Mutating a nanobody against alpha-ribazole phosphatase

The target is alpha-ribazole phosphatase from Clostridia, possibly a single domain of it. The site spans helices and loops, mixing aromatic side chains with charged and polar ones. Every structure and binding effect described here is computed, and none has been measured.

Target sequence: MRLIMIRHGETDWNKKQLFQGHSDIPLNALGREQAVRAAEHLAGEVLDAIYCSDLSRARETASILAQGRSLTPIPDSRLREINFGAWEGMDFTKIYDQYPKEFEAWYKDTGKRAVPGGESLEQVNGRVLSFIREIHAKYQEGTVAAVTHGGVIKGLLMISFGTSALWKQEISPGSLTYFLVEKGDLLPLQVNVLGE

Starting nanobody: QVQLQESGGGLVQAGGSLRLSCAASGNVDRFSGPGWYRQAPGKEREFVAAILALGGPSYADSVKGRFTISRDNAKNTVYLQMNSLKPEDTAVYYCASGLRDYWGQGTQVTVSS

Predicted starting complex, target first:
Amino acid sequence: MRLIMIRHGETDWNKKQLFQGHSDIPLNALGREQAVRAAEHLAGEVLDAIYCSDLSRARETASILAQGRSLTPIPDSRLREINFGAWEGMDFTKIYDQYPKEFEAWYKDTGKRAVPGGESLEQVNGRVLSFIREIHAKYQEGTVAAVTHGGVIKGLLMISFGTSALWKQEISPGSLTYFLVEKGDLLPLQVNVLGE
Amino acid sequence: QVQLQESGGGLVQAGGSLRLSCAASGNVDRFSGPGWYRQAPGKEREFVAAILALGGPSYADSVKGRFTISRDNAKNTVYLQMNSLKPEDTAVYYCASGLRDYWGQGTQVTVSS
């Protein structure tokens, strides 16, 4: 199965550098344009399904991708962004000023350590891999698009490239990351592809 | 241990531009969460910009819209593009990694009016 993961378009909280997580922030005007460019990039692809995170920024991006297709995006909460818990709505400087020890501890072990009141990347990977196994059983040799979030995509890339992927790999709003799913393996093919 | 070397500082007139570079060497696997900090004479070191693991680039309010942090992974190098420089931007600029675990020696930026 080919799996195309799309990061949702920009929101105002992205522009303000605020941690979003499970907070339900809609696309801004640029985010809608980015979703249109992603849709144009995928226009030549025959998709068997479109899945999305149930957060509005991902659902709206998926609705734009589905325009002109005989597909309805299927929401799935396993595709949600990492739950940033107590840090949602805060920027880095505010978090570091108010939670310096907790942020340093989390930063040094982001894979395994949960955000206070939130999730670890290993917990995110657990639910996302469960989703991938289920859709692989349904679409074995097909092509599936899934609209999701930056933390989800980086969490999957960490499996293949190690923890350095978390800060070395850029996952831009509206970007596409291609995976091959085969016999329990998840293989990245192309990372952070942007439409023309 | 990772070693960090800043370059690109100097003297520039207000309204001008500079580009700082931070090259990592040694244990480059420790070049994580790179950022820029600055210290003006008689002041405490303050945050300027960083690349975060699960967030986008982050900037101090005083530099937002004027400064841009970027990276070249092939060169293990992080850049700070500084535009529309003001006399208040005069400081020693430090590259940091692992948040505040590893520091470069600093590069002087002087903005004349």

Residues are numbered sequentially along each chain, not by an antibody scheme. Mutations are always in the binder, and each variant is built on and compared with the incumbent, the best design so far.

Variant 1. The predicted affinity conferred by Asp29 to Glu, Phe31 to Tyr, Ser32 to Gly and Asp101 to Tyr trails the incumbent's by far. In the starting design, Ser32 in CDR1 packs against the target's Trp167, and Asp101 in CDR3 forms a salt bridge with its Lys108. The variant has no reliable pose, and no single mutation can be blamed.

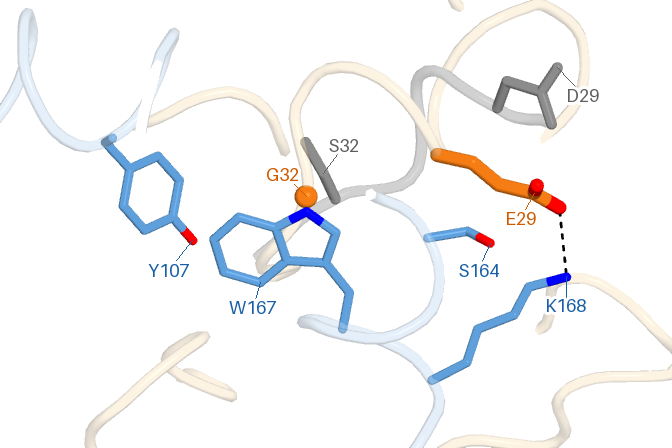
Asp29 to Glu and Ser32 to Gly near the target's Tyr107, Trp167 and Lys168, with old side chains gray, new ones orange and target residues blue. In every panel, a dashed line is a polar contact in that particular model; the text counts only contacts that most of the models share.

Variant 2. With Asp29 to Gly, Gly33 to Ala, Ala53 to Pro and Leu54 to Thr, the binder ends up binding far worse in the prediction. Leu54 in CDR2 normally nestles among the target's Ile82, Phe84, Trp106 and Leu121. Smaller, polar threonine may fill that space poorly, but the pose is uncertain and the other changes could be responsible.

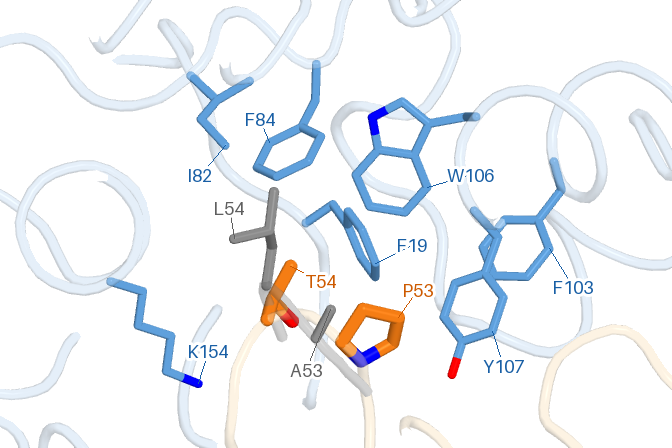
Leu54 to Thr and Ala53 to Pro, with the target's Ile82, Phe84, Trp106 and Lys154.

Variant 3. If Arg100 to Asp goes ahead, the incumbent is expected to be roughly matched, so it stays. This CDR3 arginine rests against the target's Tyr96, whereas aspartate sits near the like-charged Glu104. Neither difference seems to matter much.

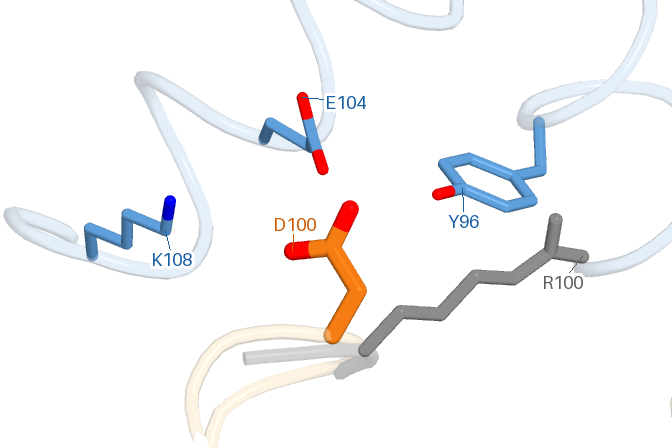
Arg100 to Asp, with the target's Tyr96, Glu104 and Lys108.

Variant 4. Given Asp29 to Ser, the binder is predicted to bind far worse. Asp29 has no steady contact with the target, yet the variant cannot be placed with confidence, so contacts offer no explanation. The aspartate might help shape CDR1, and its loss may also have mattered in variants 1 and 2.

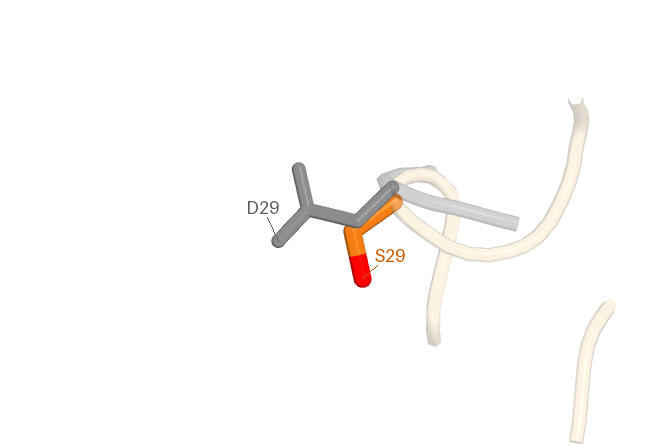
Asp29 to Ser, with no target residue close enough to be drawn.

Variant 5. For Val28 to Tyr, Gly33 to Tyr, Ser58 to Trp and Asp101 to Tyr, the computed verdict is greatly weakened binding. Gly33 ordinarily hydrogen-bonds through its backbone to the target's Tyr107, and Ser58 lies against its Phe92. Large rings could crowd these spots, though there is no trustworthy pose to confirm it.

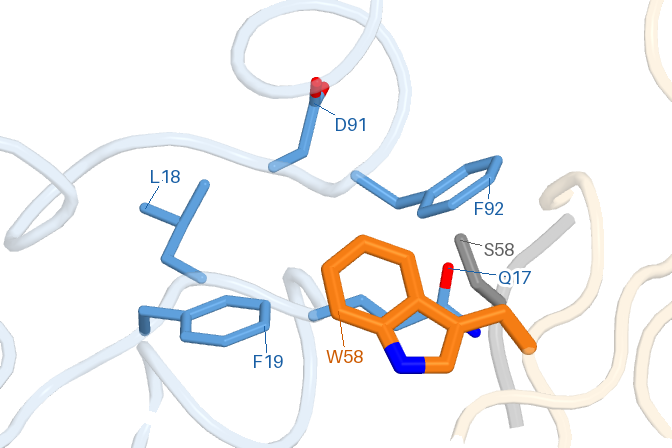
Ser58 to Trp, with the target's Gln17, Phe19 and Phe92.

Variant 6. The modelled affinity with Tyr59 to Arg falls below the incumbent's. Tyr59 in CDR2 hydrogen-bonds to the target's Gln17 through its backbone, which arginine could also do. The new pose is unresolved, leaving the cause open.

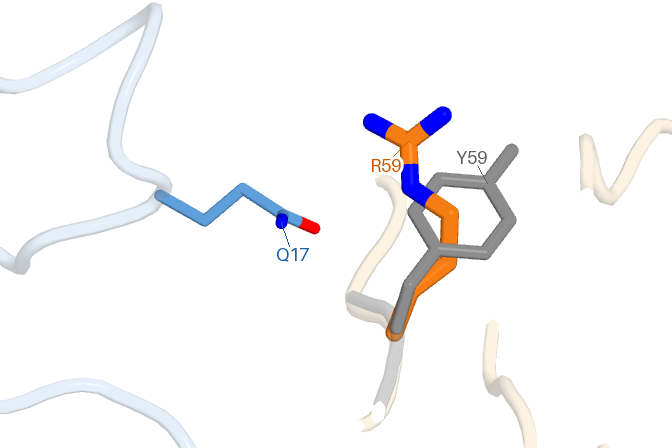
Tyr59 to Arg beside the target's Gln17.

Variant 7. As for Ser32 to Ile, Ser58 to Leu, Tyr59 to His and Arg100 to Val, predicted binding ends up worse. The original residues meet the target's Tyr107, Phe92, Gln17 and Tyr96, respectively. No dependable pose emerges, so the effects cannot be separated.

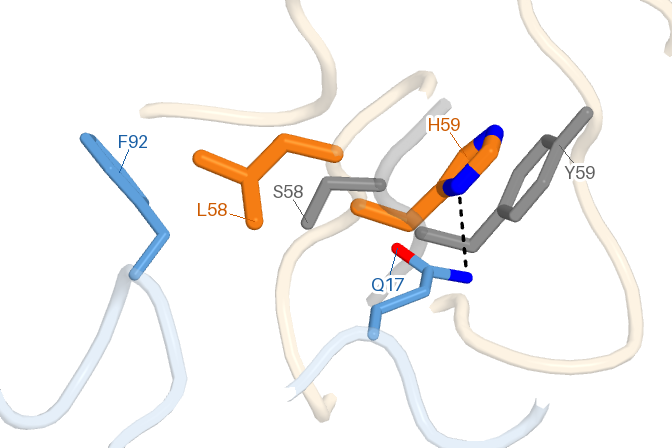
Ser58 to Leu and Tyr59 to His, with the target's Gln17 and Phe92.

Variant 8. If Gly55 to Gln goes ahead, the incumbent is predicted to be outperformed. The CDR2 glycine only grazes the target's Lys154, while glutamine reaches its Phe19. Packing a long, neutral side chain on that ring plausibly outweighs the loss of the binder's Ser58 contact with Phe92. Gln55 is carried forward.

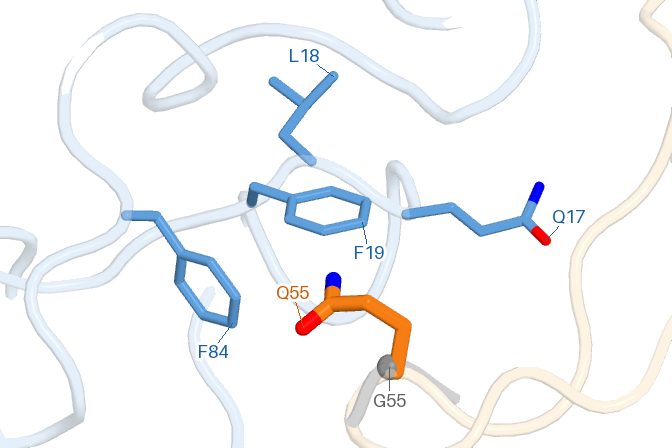
Gly55 to Gln, with the target's Gln17, Leu18, Phe19 and Phe84.

Variant 9. Given Gly98 to Val, the binder is expected to bind better. Glycine in CDR3 hardly reaches the target, whereas valine packs against its Phe92, Phe103 and Tyr107, probably filling a hydrophobic gap. The binder also readjusts: Ser32 shifts its packing from the target's Trp167 to Tyr107, Ile51 gains contact with Trp167, and Gly33 loses its hydrogen bond. Val98 joins the incumbent.

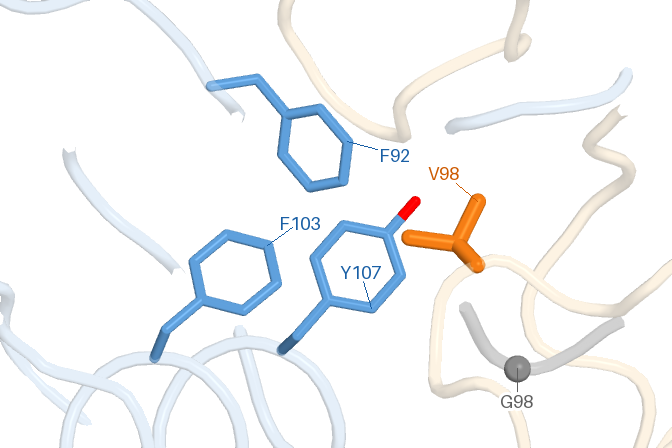
Gly98 to Val, with the old binder laid onto the new pose, near the target's Phe92, Phe103 and Tyr107.

Variant 10. For Ser32 to Asn, computed binding is essentially unchanged. Both small polar residues pack on the target's Tyr107 and hydrogen-bond to it through their backbone, so they appear interchangeable here. The incumbent keeps serine.

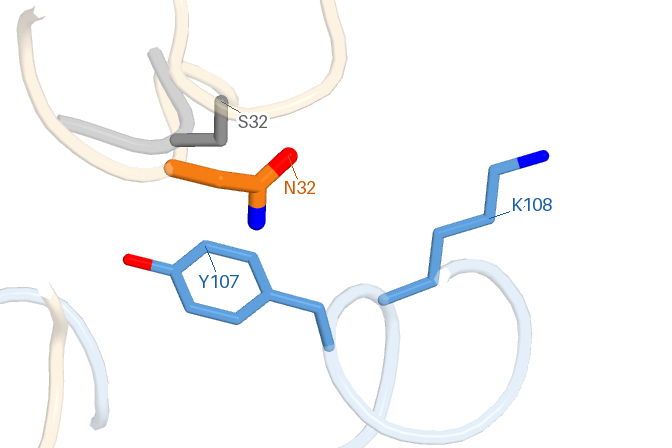
Ser32 to Asn, with the target's Tyr107 and Lys108.

Variant 11. The predicted affinity conferred by Pro57 to His about equals the incumbent's. Either residue merely brushes the target at this CDR2 position. A salt bridge appears between the binder's Arg71 and the target's Glu170, without evident benefit, and proline stays.

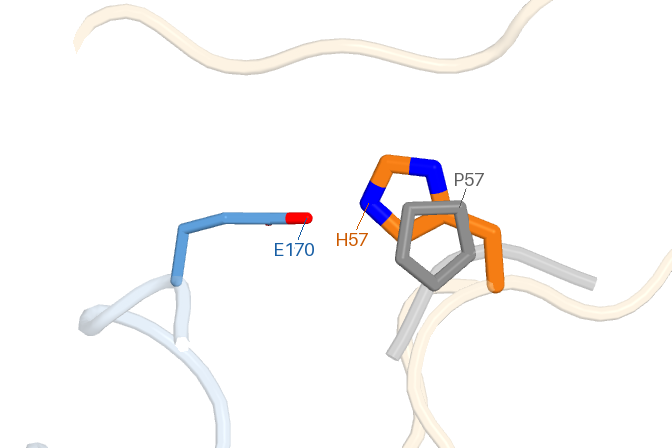
Pro57 to His near the target's Glu170.

Variant 12. With Gln55 to Asp, the binder ends up with weaker modelled binding. Aspartate is shorter and charged, and only skims the target's Phe19, supporting the idea that glutamine helps by reaching that ring. The binder's Ile51 also leaves Trp167, and a new salt bridge from its Asp29 to the target's Lys168 does not compensate.

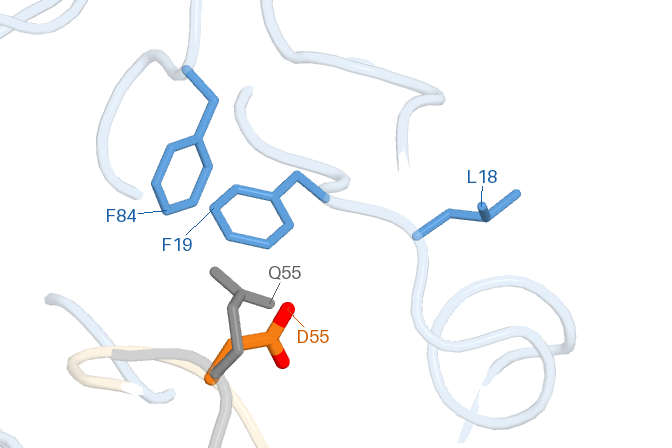
Gln55 to Asp, with the target's Leu18, Phe19 and Phe84.

Variant 13. If Phe31 to Trp, Gly33 to Leu, Leu52 to Ile and Ser58 to Lys go ahead, the incumbent remains by far the better predicted binder. Phe31 packs on and hydrogen-bonds to the target's Trp167, but tryptophan makes no lasting contact. Leu33 now meets Trp167, while the binder's Pro34 and Ile51 lose it and Ser32 loses its bond to Tyr107. Ile52 retains the target's Phe92, and Lys58 packs on Gln17 and Phe92. Added bulk may disrupt CDR1, though no mutation is isolated.

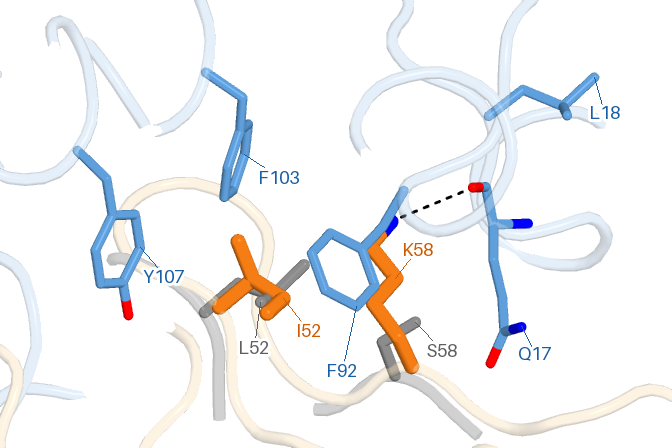
Leu52 to Ile and Ser58 to Lys, with the target's Gln17, Phe92 and Tyr107.

Variant 14. Given Gly56 to Lys, the binder is predicted to bind worse. Glycine scarcely contacts the target, while lysine forms a salt bridge with its Glu10 and packs on Asn14. However, the binder's Leu54 loses the target's Ile82, so the new contacts may come at the expense of CDR2's fit.

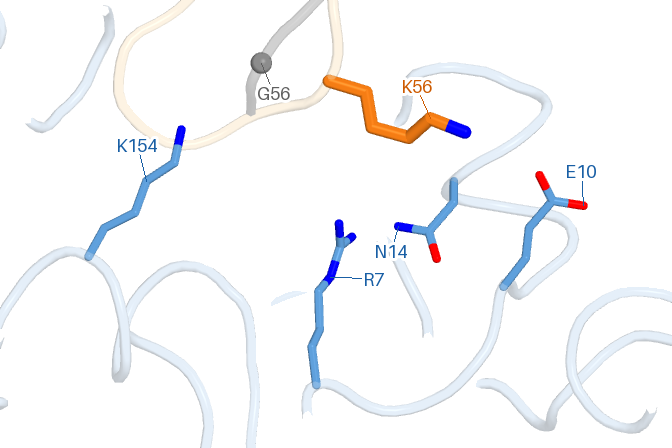
Gly56 to Lys, with the target's Arg7, Glu10, Asn14 and Lys154.

Variant 15. For Ser32 to Asn, Leu52 to Ile, Tyr59 to Met and Leu99 to Ile, the computed verdict is improved binding. Asn32 adds a hydrogen bond to the backbone of the target's Tyr107, Ile52 keeps Phe92, and Met59 adds packing on Gln17. Ile99 retains leucine's contacts while gaining the target's Phe103 and a backbone bond to Tyr96. The binder's Leu54 also gains backbone bonds to Lys154 and Leu166. Asn32 alone made little difference, and no single mutation can be credited. All four are carried forward.

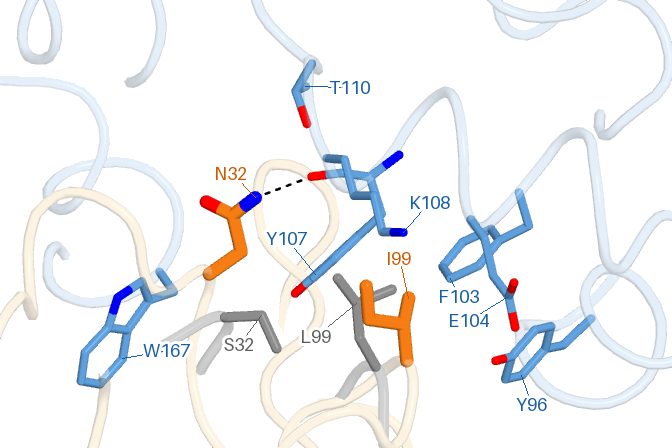
Leu99 to Ile and Ser32 to Asn, with the target's Tyr96, Phe103, Glu104, Tyr107 and Lys108.

Variant 16. The expected affinity with Ile51 to Leu is about level with the incumbent's. Isoleucine in CDR2 packs on the target's Trp167, which leucine touches only lightly, and the binder's Leu54 loses some packing. These losses seem tolerable, but isoleucine stays.

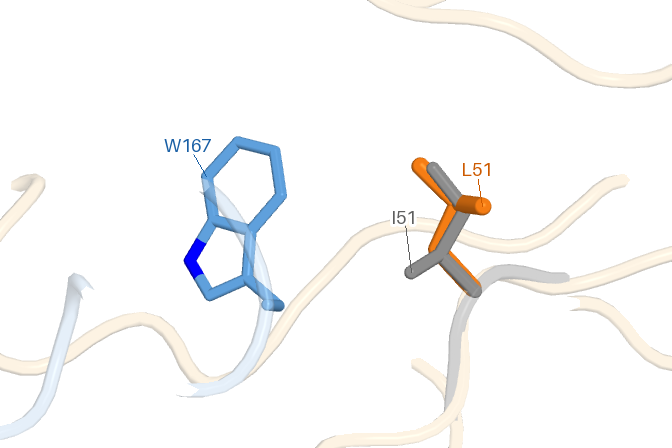
Ile51 to Leu beside the target's Trp167.

Variant 17. As for Val28 to Thr, Gly33 to Ala, Leu54 to Pro and Ile99 to Phe, predicted binding ends up far worse. Pro54 trades the target's Ile82 and Leu121 for Phe84 and Trp106 and, lacking an amide hydrogen, cannot donate a backbone bond to Leu166. Phe99 keeps its packing but loses the bond to Tyr96. Ala33 meets Tyr107, and Thr28 makes little contact. Proline is a plausible culprit, but is not tested alone.

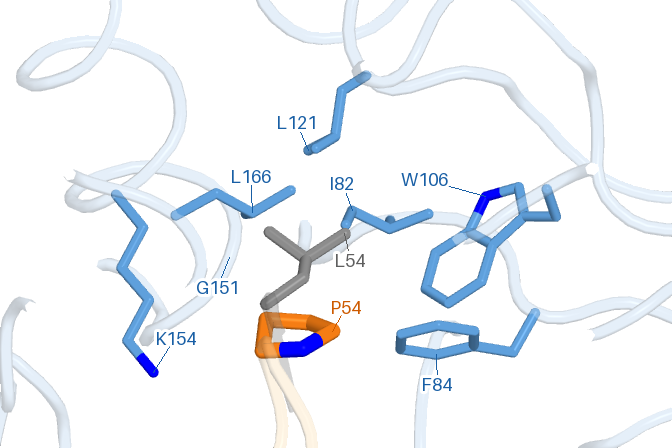
Leu54 to Pro, with the target's Ile82, Phe84, Trp106, Leu121 and Leu166.

The best design is variant 15, carrying Asn32, Ile52, Gln55, Met59, Val98 and Ile99. It has a confidently modelled interface and is predicted to bind far better than the starting nanobody.

Final sequence: QVQLQESGGGLVQAGGSLRLSCAASGNVDRFNGPGWYRQAPGKEREFVAAIIALQGPSMADSVKGRFTISRDNAKNTVYLQMNSLKPEDTAVYYCASVIRDYWGQGTQVTVSS

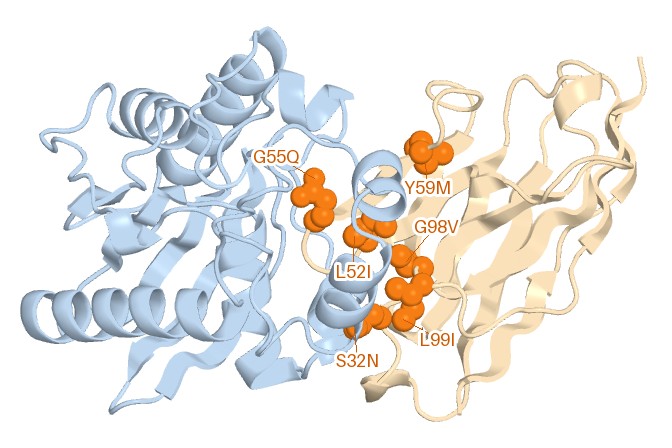
The final complex, with the target pale blue, the binder pale orange and side chains that differ from the start as orange spheres.

Against this target, the predictions favor compact hydrophobic side chains on its aromatic patch: the binder's Val98, Ile99, Ile52 and Phe47 together cover Phe92, Phe103 and Tyr107. They favor a long, neutral residue at binder position 55 to reach the target's Phe19, and a small polar one at 32 beside Tyr107. The best design also keeps Leu54 against the target's Ile82 and Leu121, with its backbone free to hydrogen-bond, and Pro34 and Ile51 against Trp167. Its framework Arg71 and Asn73 bond to the target's backbone at Trp167 and Lys168.

The predictions argue for keeping Asp29 despite its lack of steady contact, and for avoiding aspartate at 55, lysine at 56 and arginine at 59. Bulky additions to CDR1 and replacements of Leu54 also look unfavorable, though they appear only in combinations. Overall, filling gaps beside the target's rings is favored over adding salt bridges.